# Mutating a minibinder against a HicA family toxin

The target was a type II toxin-antitoxin system HicA family toxin from Oscillatoriales.

Target sequence: MPTSGFYKLPELDLSDIAIEDVINYVTNHGWKPSKNHSSHLLIFDGPVDNYGEPIRLVLPTNHNYTDAELRMTEAIDLLANVEERDHQEILESLKEIQKQYVSN

Starting binder sequence: MNDEQKRAYVLGRMAMFADTIYRLAGDDSVEEVKKKHGEELMKVPVKDLHDVAKKQFKELIKKFKDKLTEEQIYDLTLGFGQAMAPLLLR

Predicted starting complex, target first:
Amino acid sequence: MPTSGFYKLPELDLSDIAIEDVINYVTNHGWKPSKNHSSHLLIFDGPVDNYGEPIRLVLPTNHNYTDAELRMTEAIDLLANVEERDHQEILESLKEIQKQYVSN
Amino acid sequence: MNDEQKRAYVLGRMAMFADTIYRLAGDDSVEEVKKKHGEELMKVPVKDLHDVAKKQFKELIKKFKDKLTEEQIYDLTLGFGQAMAPLLLR
Repeated sequence: MPTSGFYKLPELDLSDIAIEDVINYVTNHGWKPSKNHSSHLLIFDGPVDNYGEPIRLVLPTNHNYTDAELRMTEAIDLLANVEERDHQEILESLKEIQKQYVSN
Repeated sequence: MNDEQKRAYVLGRMAMFADTIYRLAGDDSVEEVKKKHGEELMKVPVKDLHDVAKKQFKELIKKFKDKLTEEQIYDLTLGFGQAMAPLLLR
């Protein structure tokens, strides 16, 4: 089985990015919170896909979960694909939202 | 994504799901299924990649439903939907 050319998730520097930054970002871009059965996840409904179903973005509820960084990376990767933007552009937008909400 | 990128994307994502499901189920024999599923994904037309991947995902969940919690299955299913969404954009 050849593995050459398989997709790999991007390596993103998330050290300055909070879950709340992504929540604020998607809310500002028209995504709506969605009901779900898990207390460990947040789900947002975005644009409809080719089948008329909303695309769903999944976030962790807690940054301390062992899979929180992976989930954040997957969420940002989804946003990049949906918005047809570079991953770094998404990260810069998230950092800009953080500045707007930071209080000293 | 072009057709070549879509195939590589699906192959990588399905390998990741297999790794996760086998790890959660406590089964260390994942390489056999990754080979089988990967060979299948290499053969199908790009327009069928999503349908075949969905079948493969359901096969894995069914195989291990006695070893996975309902919460794990729910989480994996959400993850699969999120991962395949780029294939379903216009």

All structures and binding effects here are model predictions, and experiments might show something different.

## K65E

K65E, in the binder's helix 3, left predicted affinity about the same. Neither lysine nor glutamate kept a steady contact with the target, so the charge reversal probably had little to act on. The starting design remained the running best.

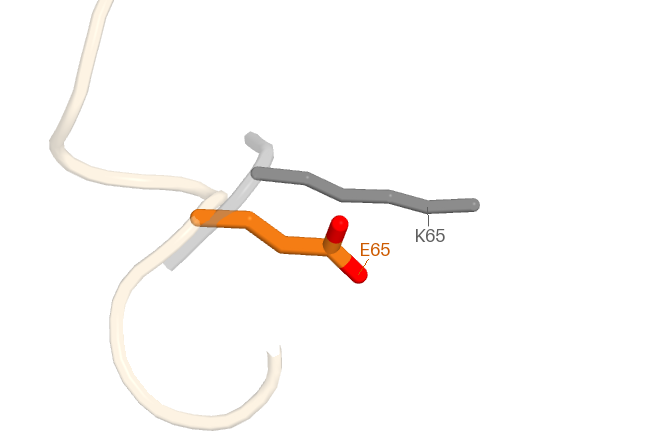
Binder mutation K65E, with the old side chain gray and the new one orange; target residues, blue in other close-ups, are too distant to appear. In every panel, a dashed line is a polar contact in that particular model; the description keeps to bonds found in a majority of the models.

## R13Q/L89I

The R13Q/L89I mutant was a far poorer predicted binder. In helix 1, binder R13 had lain against target Y7 and formed a salt bridge with target E74, while binder L89, in the terminal loop, had touched target I55 and V82. The mutant could not be placed reliably. Losing the positive charge was a plausible cause, but the paired mutations left the blame unresolved.

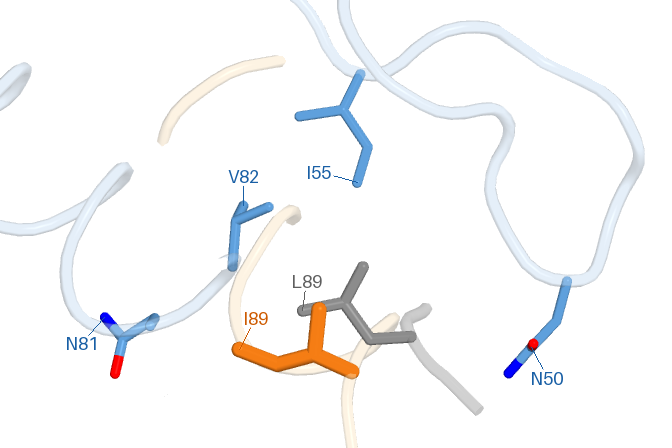
Binder mutation L89I with target N50, I55, N81 and V82.

## D51F/R90I

With D51F/R90I, the modelled interaction was essentially unchanged. In helix 3, binder F51 rested against target Y51, which aspartate had only grazed. In the terminal loop, a backbone hydrogen bond from binder R90 to target N50 gave way to packing by isoleucine, and binder L89 reached target D49. The added packing brought no net gain, and neither mutation was kept.

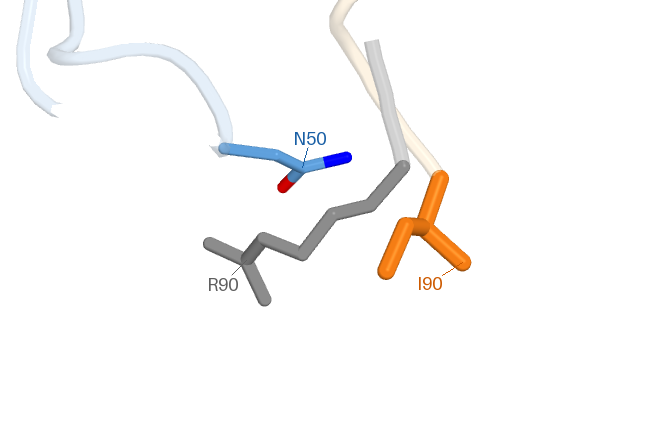
Binder mutation R90I beside target N50.

## D51Y/P86L

Predicted affinity was much lower for D51Y/P86L. Binder D51 had scarcely met target Y51, whereas binder P86, in helix 4, had sat against target N81. The model found no dependable arrangement for the mutant, so there were no new contacts to explain the loss or apportion it between the mutations.

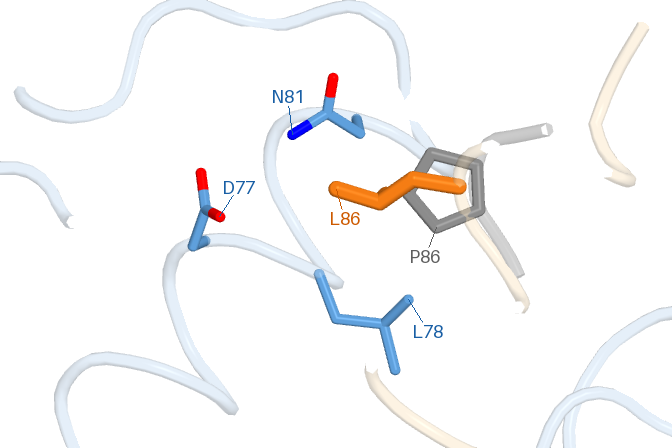
Binder mutation P86L with target D77, L78 and N81.

## P86K/L89V

P86K/L89V made the design less likely to bind, by the model. Binder K86 still touched target N81 and added a salt bridge to target D77, but the shorter V89 held target V82 without reaching I55. The binder also lost D75's salt bridge to target R71, A85's contact with target I55 and R90's backbone hydrogen bond to target N50. The new charge pair apparently could not offset the wider disturbance.

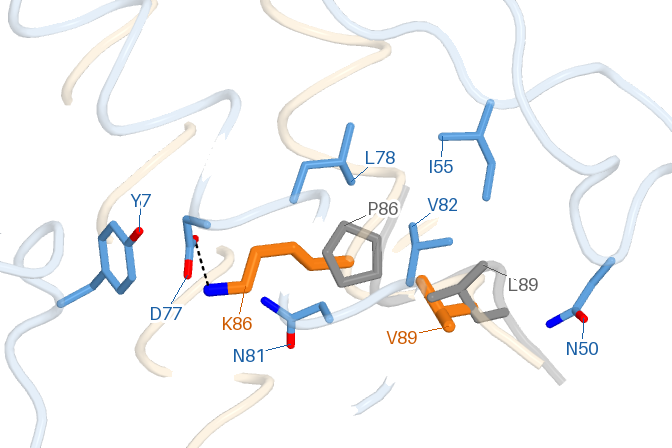
Binder mutations P86K/L89V among target N50, I55, D77, N81 and V82.

## L78D/Q82M

The modelled interaction became far weaker with L78D/Q82M, both in helix 4. Binder L78 had packed against target I43, and binder Q82 had hydrogen-bonded to the backbone of target V58 while touching target V58 and L78. No credible complex emerged. Either mutation could have been responsible, since aspartate brought charge to a hydrophobic contact and methionine lacked glutamine's hydrogen-bonding amide.

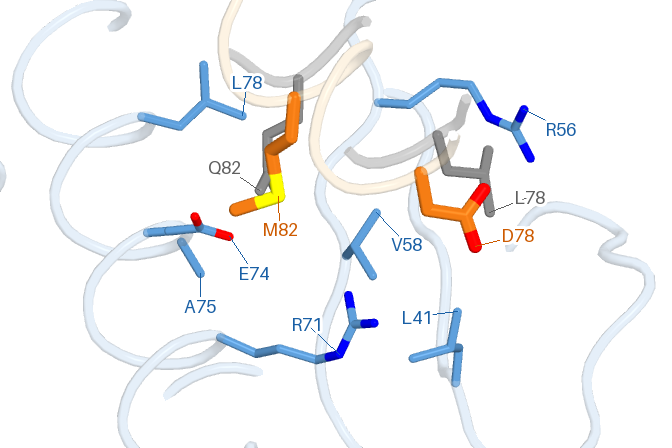
Binder mutations L78D/Q82M near target L41, V58, R71 and L78.

## Y9K

Y9K, in helix 1, gave neither a better nor a poorer predicted binder. Lysine preserved the contact with target Y7 and formed a salt bridge with target D77. Elsewhere, binder Q82 gained contact with target E74 while binder A85 left target I55. The salt bridge may have only repaid the cost of removing water from its charges, and the mutation was not kept.

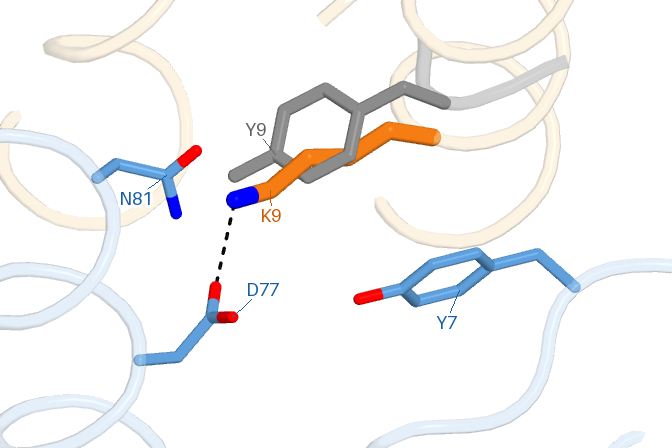
Binder mutation Y9K with target Y7, D77 and N81.

## L89Y

Predicted affinity held steady with L89Y. The tyrosine in the binder's terminal loop covered target I55 and V82, as leucine had, and extended to target P47. This hydrophobic patch seemed to have room for an aromatic ring without rewarding it, so leucine stayed.

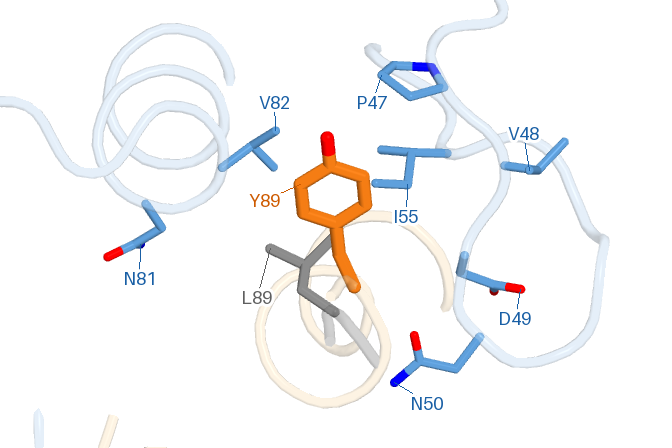
Binder mutation L89Y near target P47, I55 and V82.

## A8N/L89Y

By the model, A8N/L89Y was about as likely to bind as the running best, and it was not adopted. In helix 1, binder N8 retained the backbone-to-backbone hydrogen bond with target Y7, and also touched target G5 and hydrogen-bonded to its backbone. Binder Y89 met target P47 and V82 but not I55. The extra hydrogen bond may simply have replaced one to water.

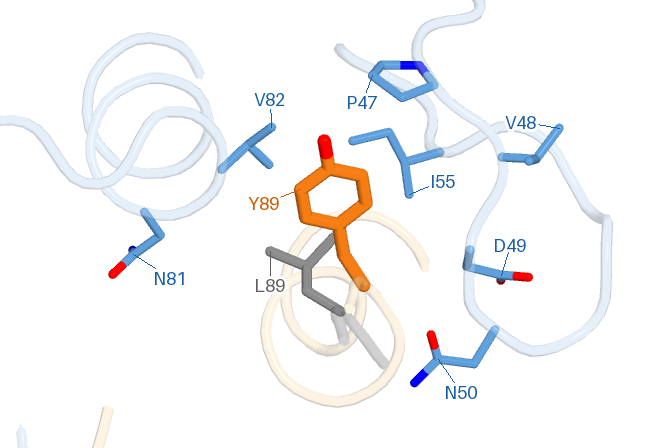
Binder mutation L89Y in the A8N/L89Y mutant, with target P47, I55 and V82.

## P86L

On its own, P86L produced a poorer predicted binder. Leucine touched target L78 as well as N81, and binder L89 also reached target N81. However, binder D75 lost target R71 and binder A85 lost target I55, as in P86K/L89V. Proline restricts the backbone and may have shaped the end of helix 4 to suit the target, which would fit the decline in every mutant that replaced it.

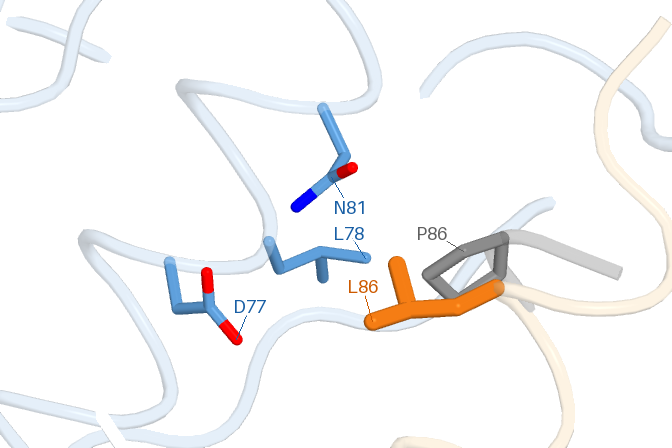
Binder mutation P86L beside target D77, L78 and N81.

## L11K/D75F

L11K/D75F sharply lowered predicted affinity. Binder L11, in helix 1, had rested on target F6, and binder D75, in helix 4, had paired with target R71. The mutant's position on the target was uncertain. One mutation put charge beside a nonpolar ring and the other replaced a salt-bridging acid with a bulky hydrophobe, so either might have spoiled the fit.

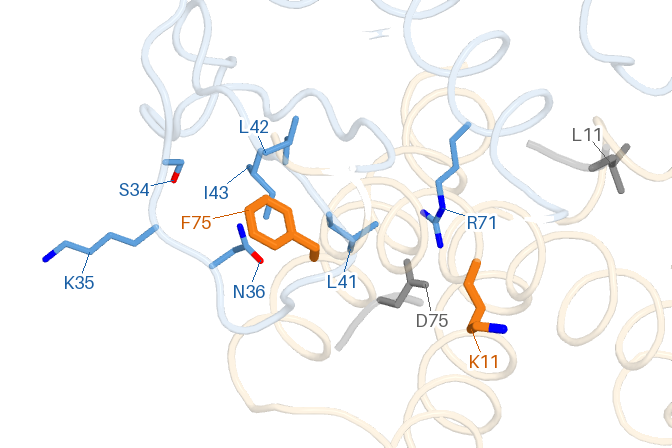
Binder mutations L11K/D75F laid onto the earlier design's pose, near target N36, L41, I43 and R71.

## R13N

The R13N mutant was far less likely to bind, by the model. Arginine had reached from helix 1 to target Y7 and E74, and with asparagine no reliable binding mode was found. This single mutation showed the position's importance, probably because a short, neutral side chain could supply neither the reach nor the charge. The same loss of charge could explain R13Q/L89I.

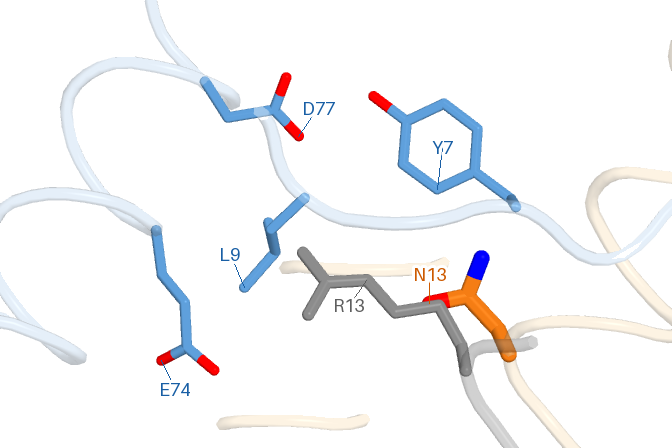
Binder mutation R13N with target Y7, L9, E74 and D77.

## Y9R/G79D

Y9R/G79D gave a far better predicted binder and became the running best. Binder R9 kept the packing against target Y7, added a hydrogen bond to it and formed a salt bridge with target D77. In helix 4, where glycine had made no lasting contact, binder D79 took over the salt bridge to target R71 from binder D75.

Binder R13 also reached target L9, and binder E71 gained contacts with target S39 and H40, although binder A85 left target I55. Complementary charges on two helices probably helped, but neither mutation was tested alone. Y9K had shown that a bridge to target D77 did not guarantee a gain.

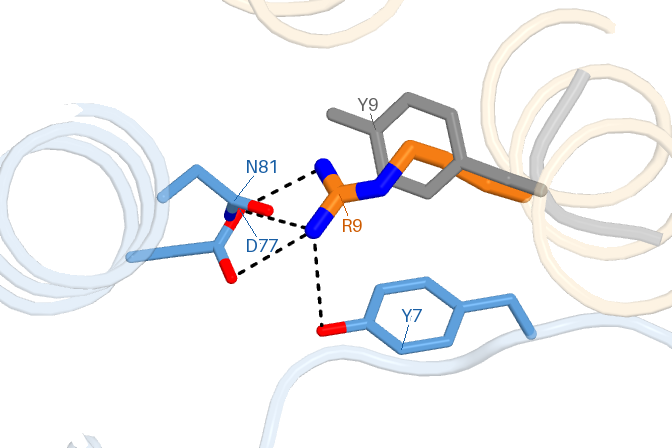
Binder mutation Y9R with target Y7, D77 and N81.

## Q82I

Q82I, made on the Y9R/G79D design, greatly weakened the modelled interaction. Binder Q82 had lain against target V58 and L78 and hydrogen-bonded to the V58 backbone, whereas the mutant had no trustworthy placement. Isoleucine's branched, nonpolar side chain could not make that bond. As with L78D/Q82M, the result suggested that hydrophobicity was not enough here.

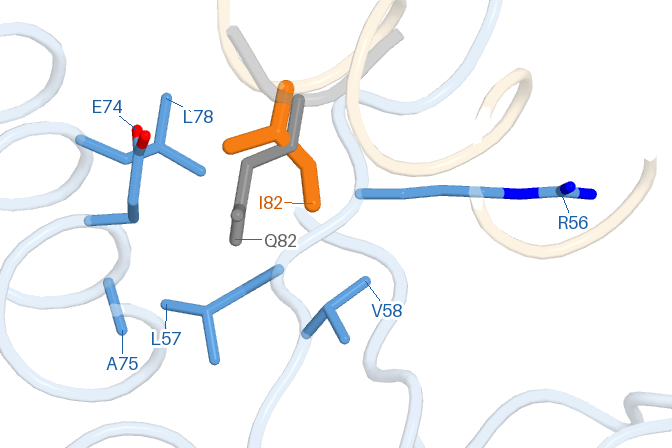
Binder mutation Q82I among target R56, V58, E74 and L78.

## R13K/A85W

Predicted affinity fell steeply with R13K/A85W. In the running best, binder R13 touched target L9 and bridged to target E74 and D77, while binder A85, in helix 4, only brushed target I55 and L78. The model could not settle on a complex. Lysine may have failed to mimic arginine's broad, forked head, or tryptophan may have been too large; this mutant could not distinguish the two.

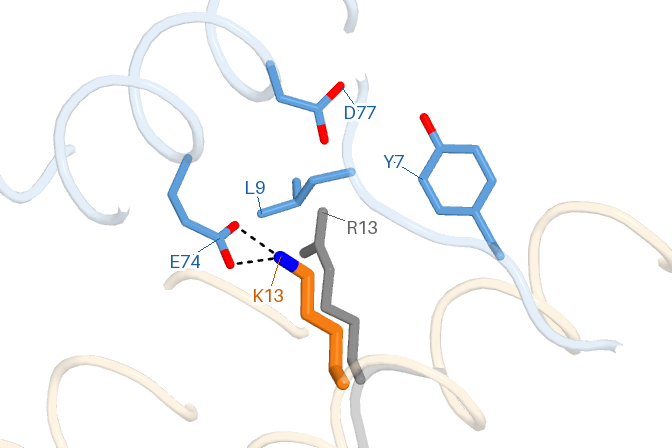
Binder mutation R13K with target Y7, L9, E74 and D77.

## M16Y/D75A

The modelled interaction grew stronger with M16Y/D75A, and both mutations joined the running best. In helix 1, methionine had grazed target E74, and tyrosine lightly touched target L70 and E74. Binder D75 had hydrogen-bonded to target S38 and packed against target L41, whereas alanine only skimmed target L41 and R71.

The binder also lost hydrogen bonds from R9 to target Y7 and from E71 to target S39, along with R13's bridge to target D77. Binder D79 now lay near the like-charged target E74. These contacts did not explain the improvement, and neither mutation could be credited alone.

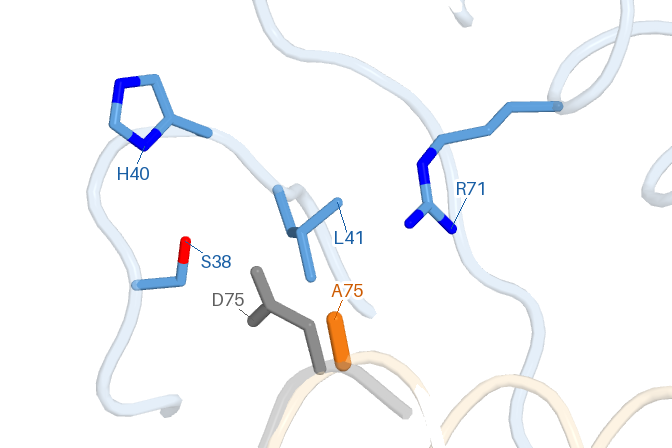
Binder mutation D75A with target S38, H40, L41 and R71.

## D79Q/Q82N

D79Q/Q82N yielded a much poorer predicted binder. The neutral binder Q79 lost the salt bridge to target R71, making only glancing contact with target L70 and R71. The shorter binder N82 hydrogen-bonded to the backbone of target R56 instead of V58, and kept its packing with target L78 but not V58 or E74.

Binder R13 regained target D77, and binder E71 hydrogen-bonded to target S38 and H40, without making up the loss. The missing charge, the shortened amide or both were probably responsible.

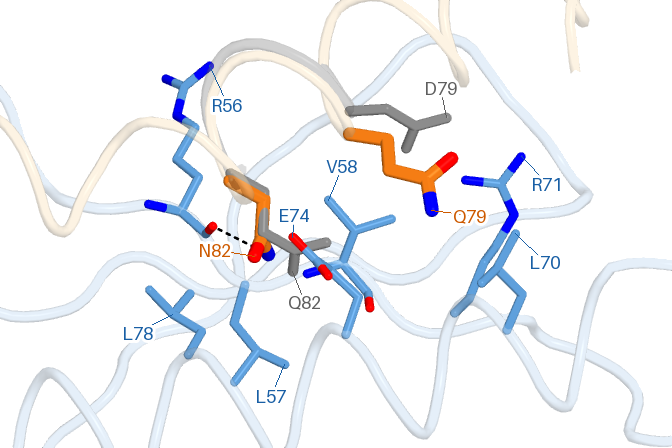
Binder mutations D79Q/Q82N among target R56, V58, R71, E74 and L78.

## G38L

With G38L, in helix 2, predicted affinity was higher, and this mutant became the running best. Glycine had made no steady contact, but leucine packed against target M1 and F6, and binder M42 also met target F6. The new side chain probably extended the hydrophobic surface around that ring. Leucine's greater preference for helices may also have helped.

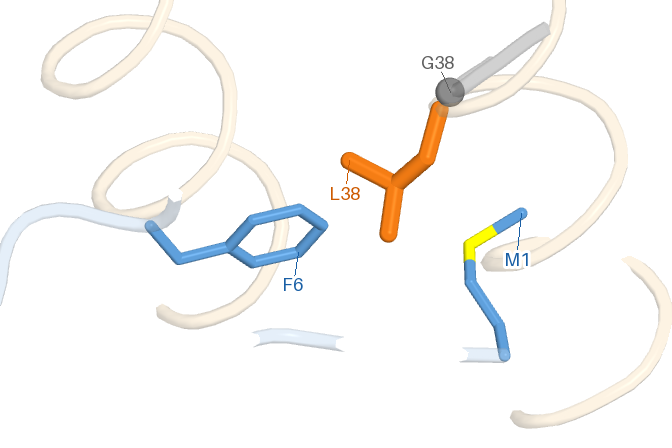
Binder mutation G38L beside target M1 and F6.

## G12D

G12D, in helix 1, left the design less likely to bind, by the model. Glycine had lain just within reach of target F6 and Y7. Aspartate packed against target Y7, which also gained contacts with binder A8 and R9. However, binder A8 lost its backbone hydrogen bond to that tyrosine, and binder A15 and L38 lost target F6. The added side chain seemed to displace this target loop, so glycine was retained.

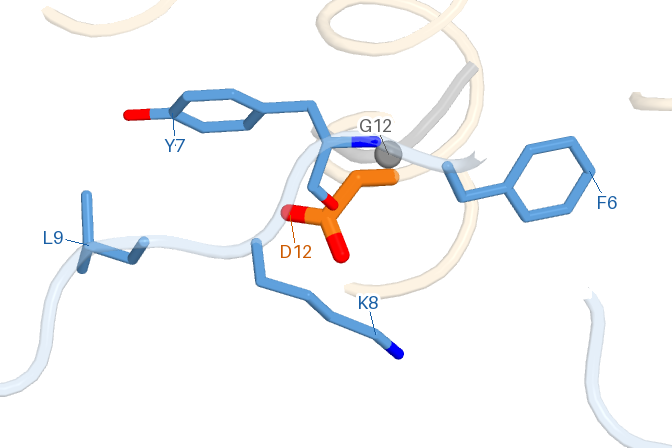
Binder mutation G12D with target F6, Y7, K8 and L9.

## Y9R/M16Y/G38L/D75A/G79D

The best design overall carried Y9R/M16Y/G38L/D75A/G79D. It was a far better predicted binder than the start, with a confidently modelled interface.

Final binder sequence: MNDEQKRARVLGRMAYFADTIYRLAGDDSVEEVKKKHLEELMKVPVKDLHDVAKKQFKELIKKFKDKLTEEQIYALTLDFGQAMAPLLLR

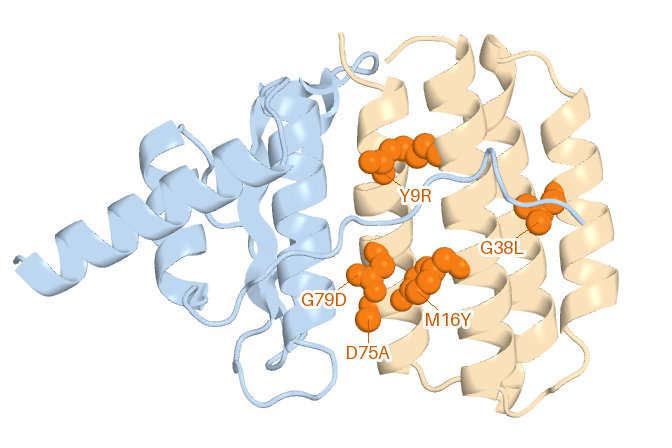
The final complex, with the target pale blue, the binder pale orange and the side chains of Y9R/M16Y/G38L/D75A/G79D as orange spheres.

## What the target wants from a binder

The predictions most clearly favored arginine at binder position 13, facing target E74, and glutamine at 82, with an amide able to reach the backbone of target V58. They also favored binder R9 and D79 together, opposite target D77 and R71, and the pairing of binder Y16 with A75.

Around target F6, the model preferred a hydrophobic surface, formed by binder L11, A15, L38 and M42, with G12 apparently leaving room for binder A8 to bond to the backbone of target Y7. In and beyond helix 4, binder Y74 met the target's N36 to S38 loop, L78 covered target I43, P86 sat against target N81, L88 made backbone bonds to target N50, and L89 covered target I55 and V82. Position 89 also accepted tyrosine.

The predictions argued against a short, neutral residue at binder position 13, a nonpolar one at 82, aspartate at 12 and replacement of P86. Charge at 11 or 78 and bulk at 75 or 85 were suspect, though tested only in double mutants. Extra contacts alone often brought no gain, and the model favored adding matched charges and hydrophobic cover while preserving the backbone hydrogen bonds.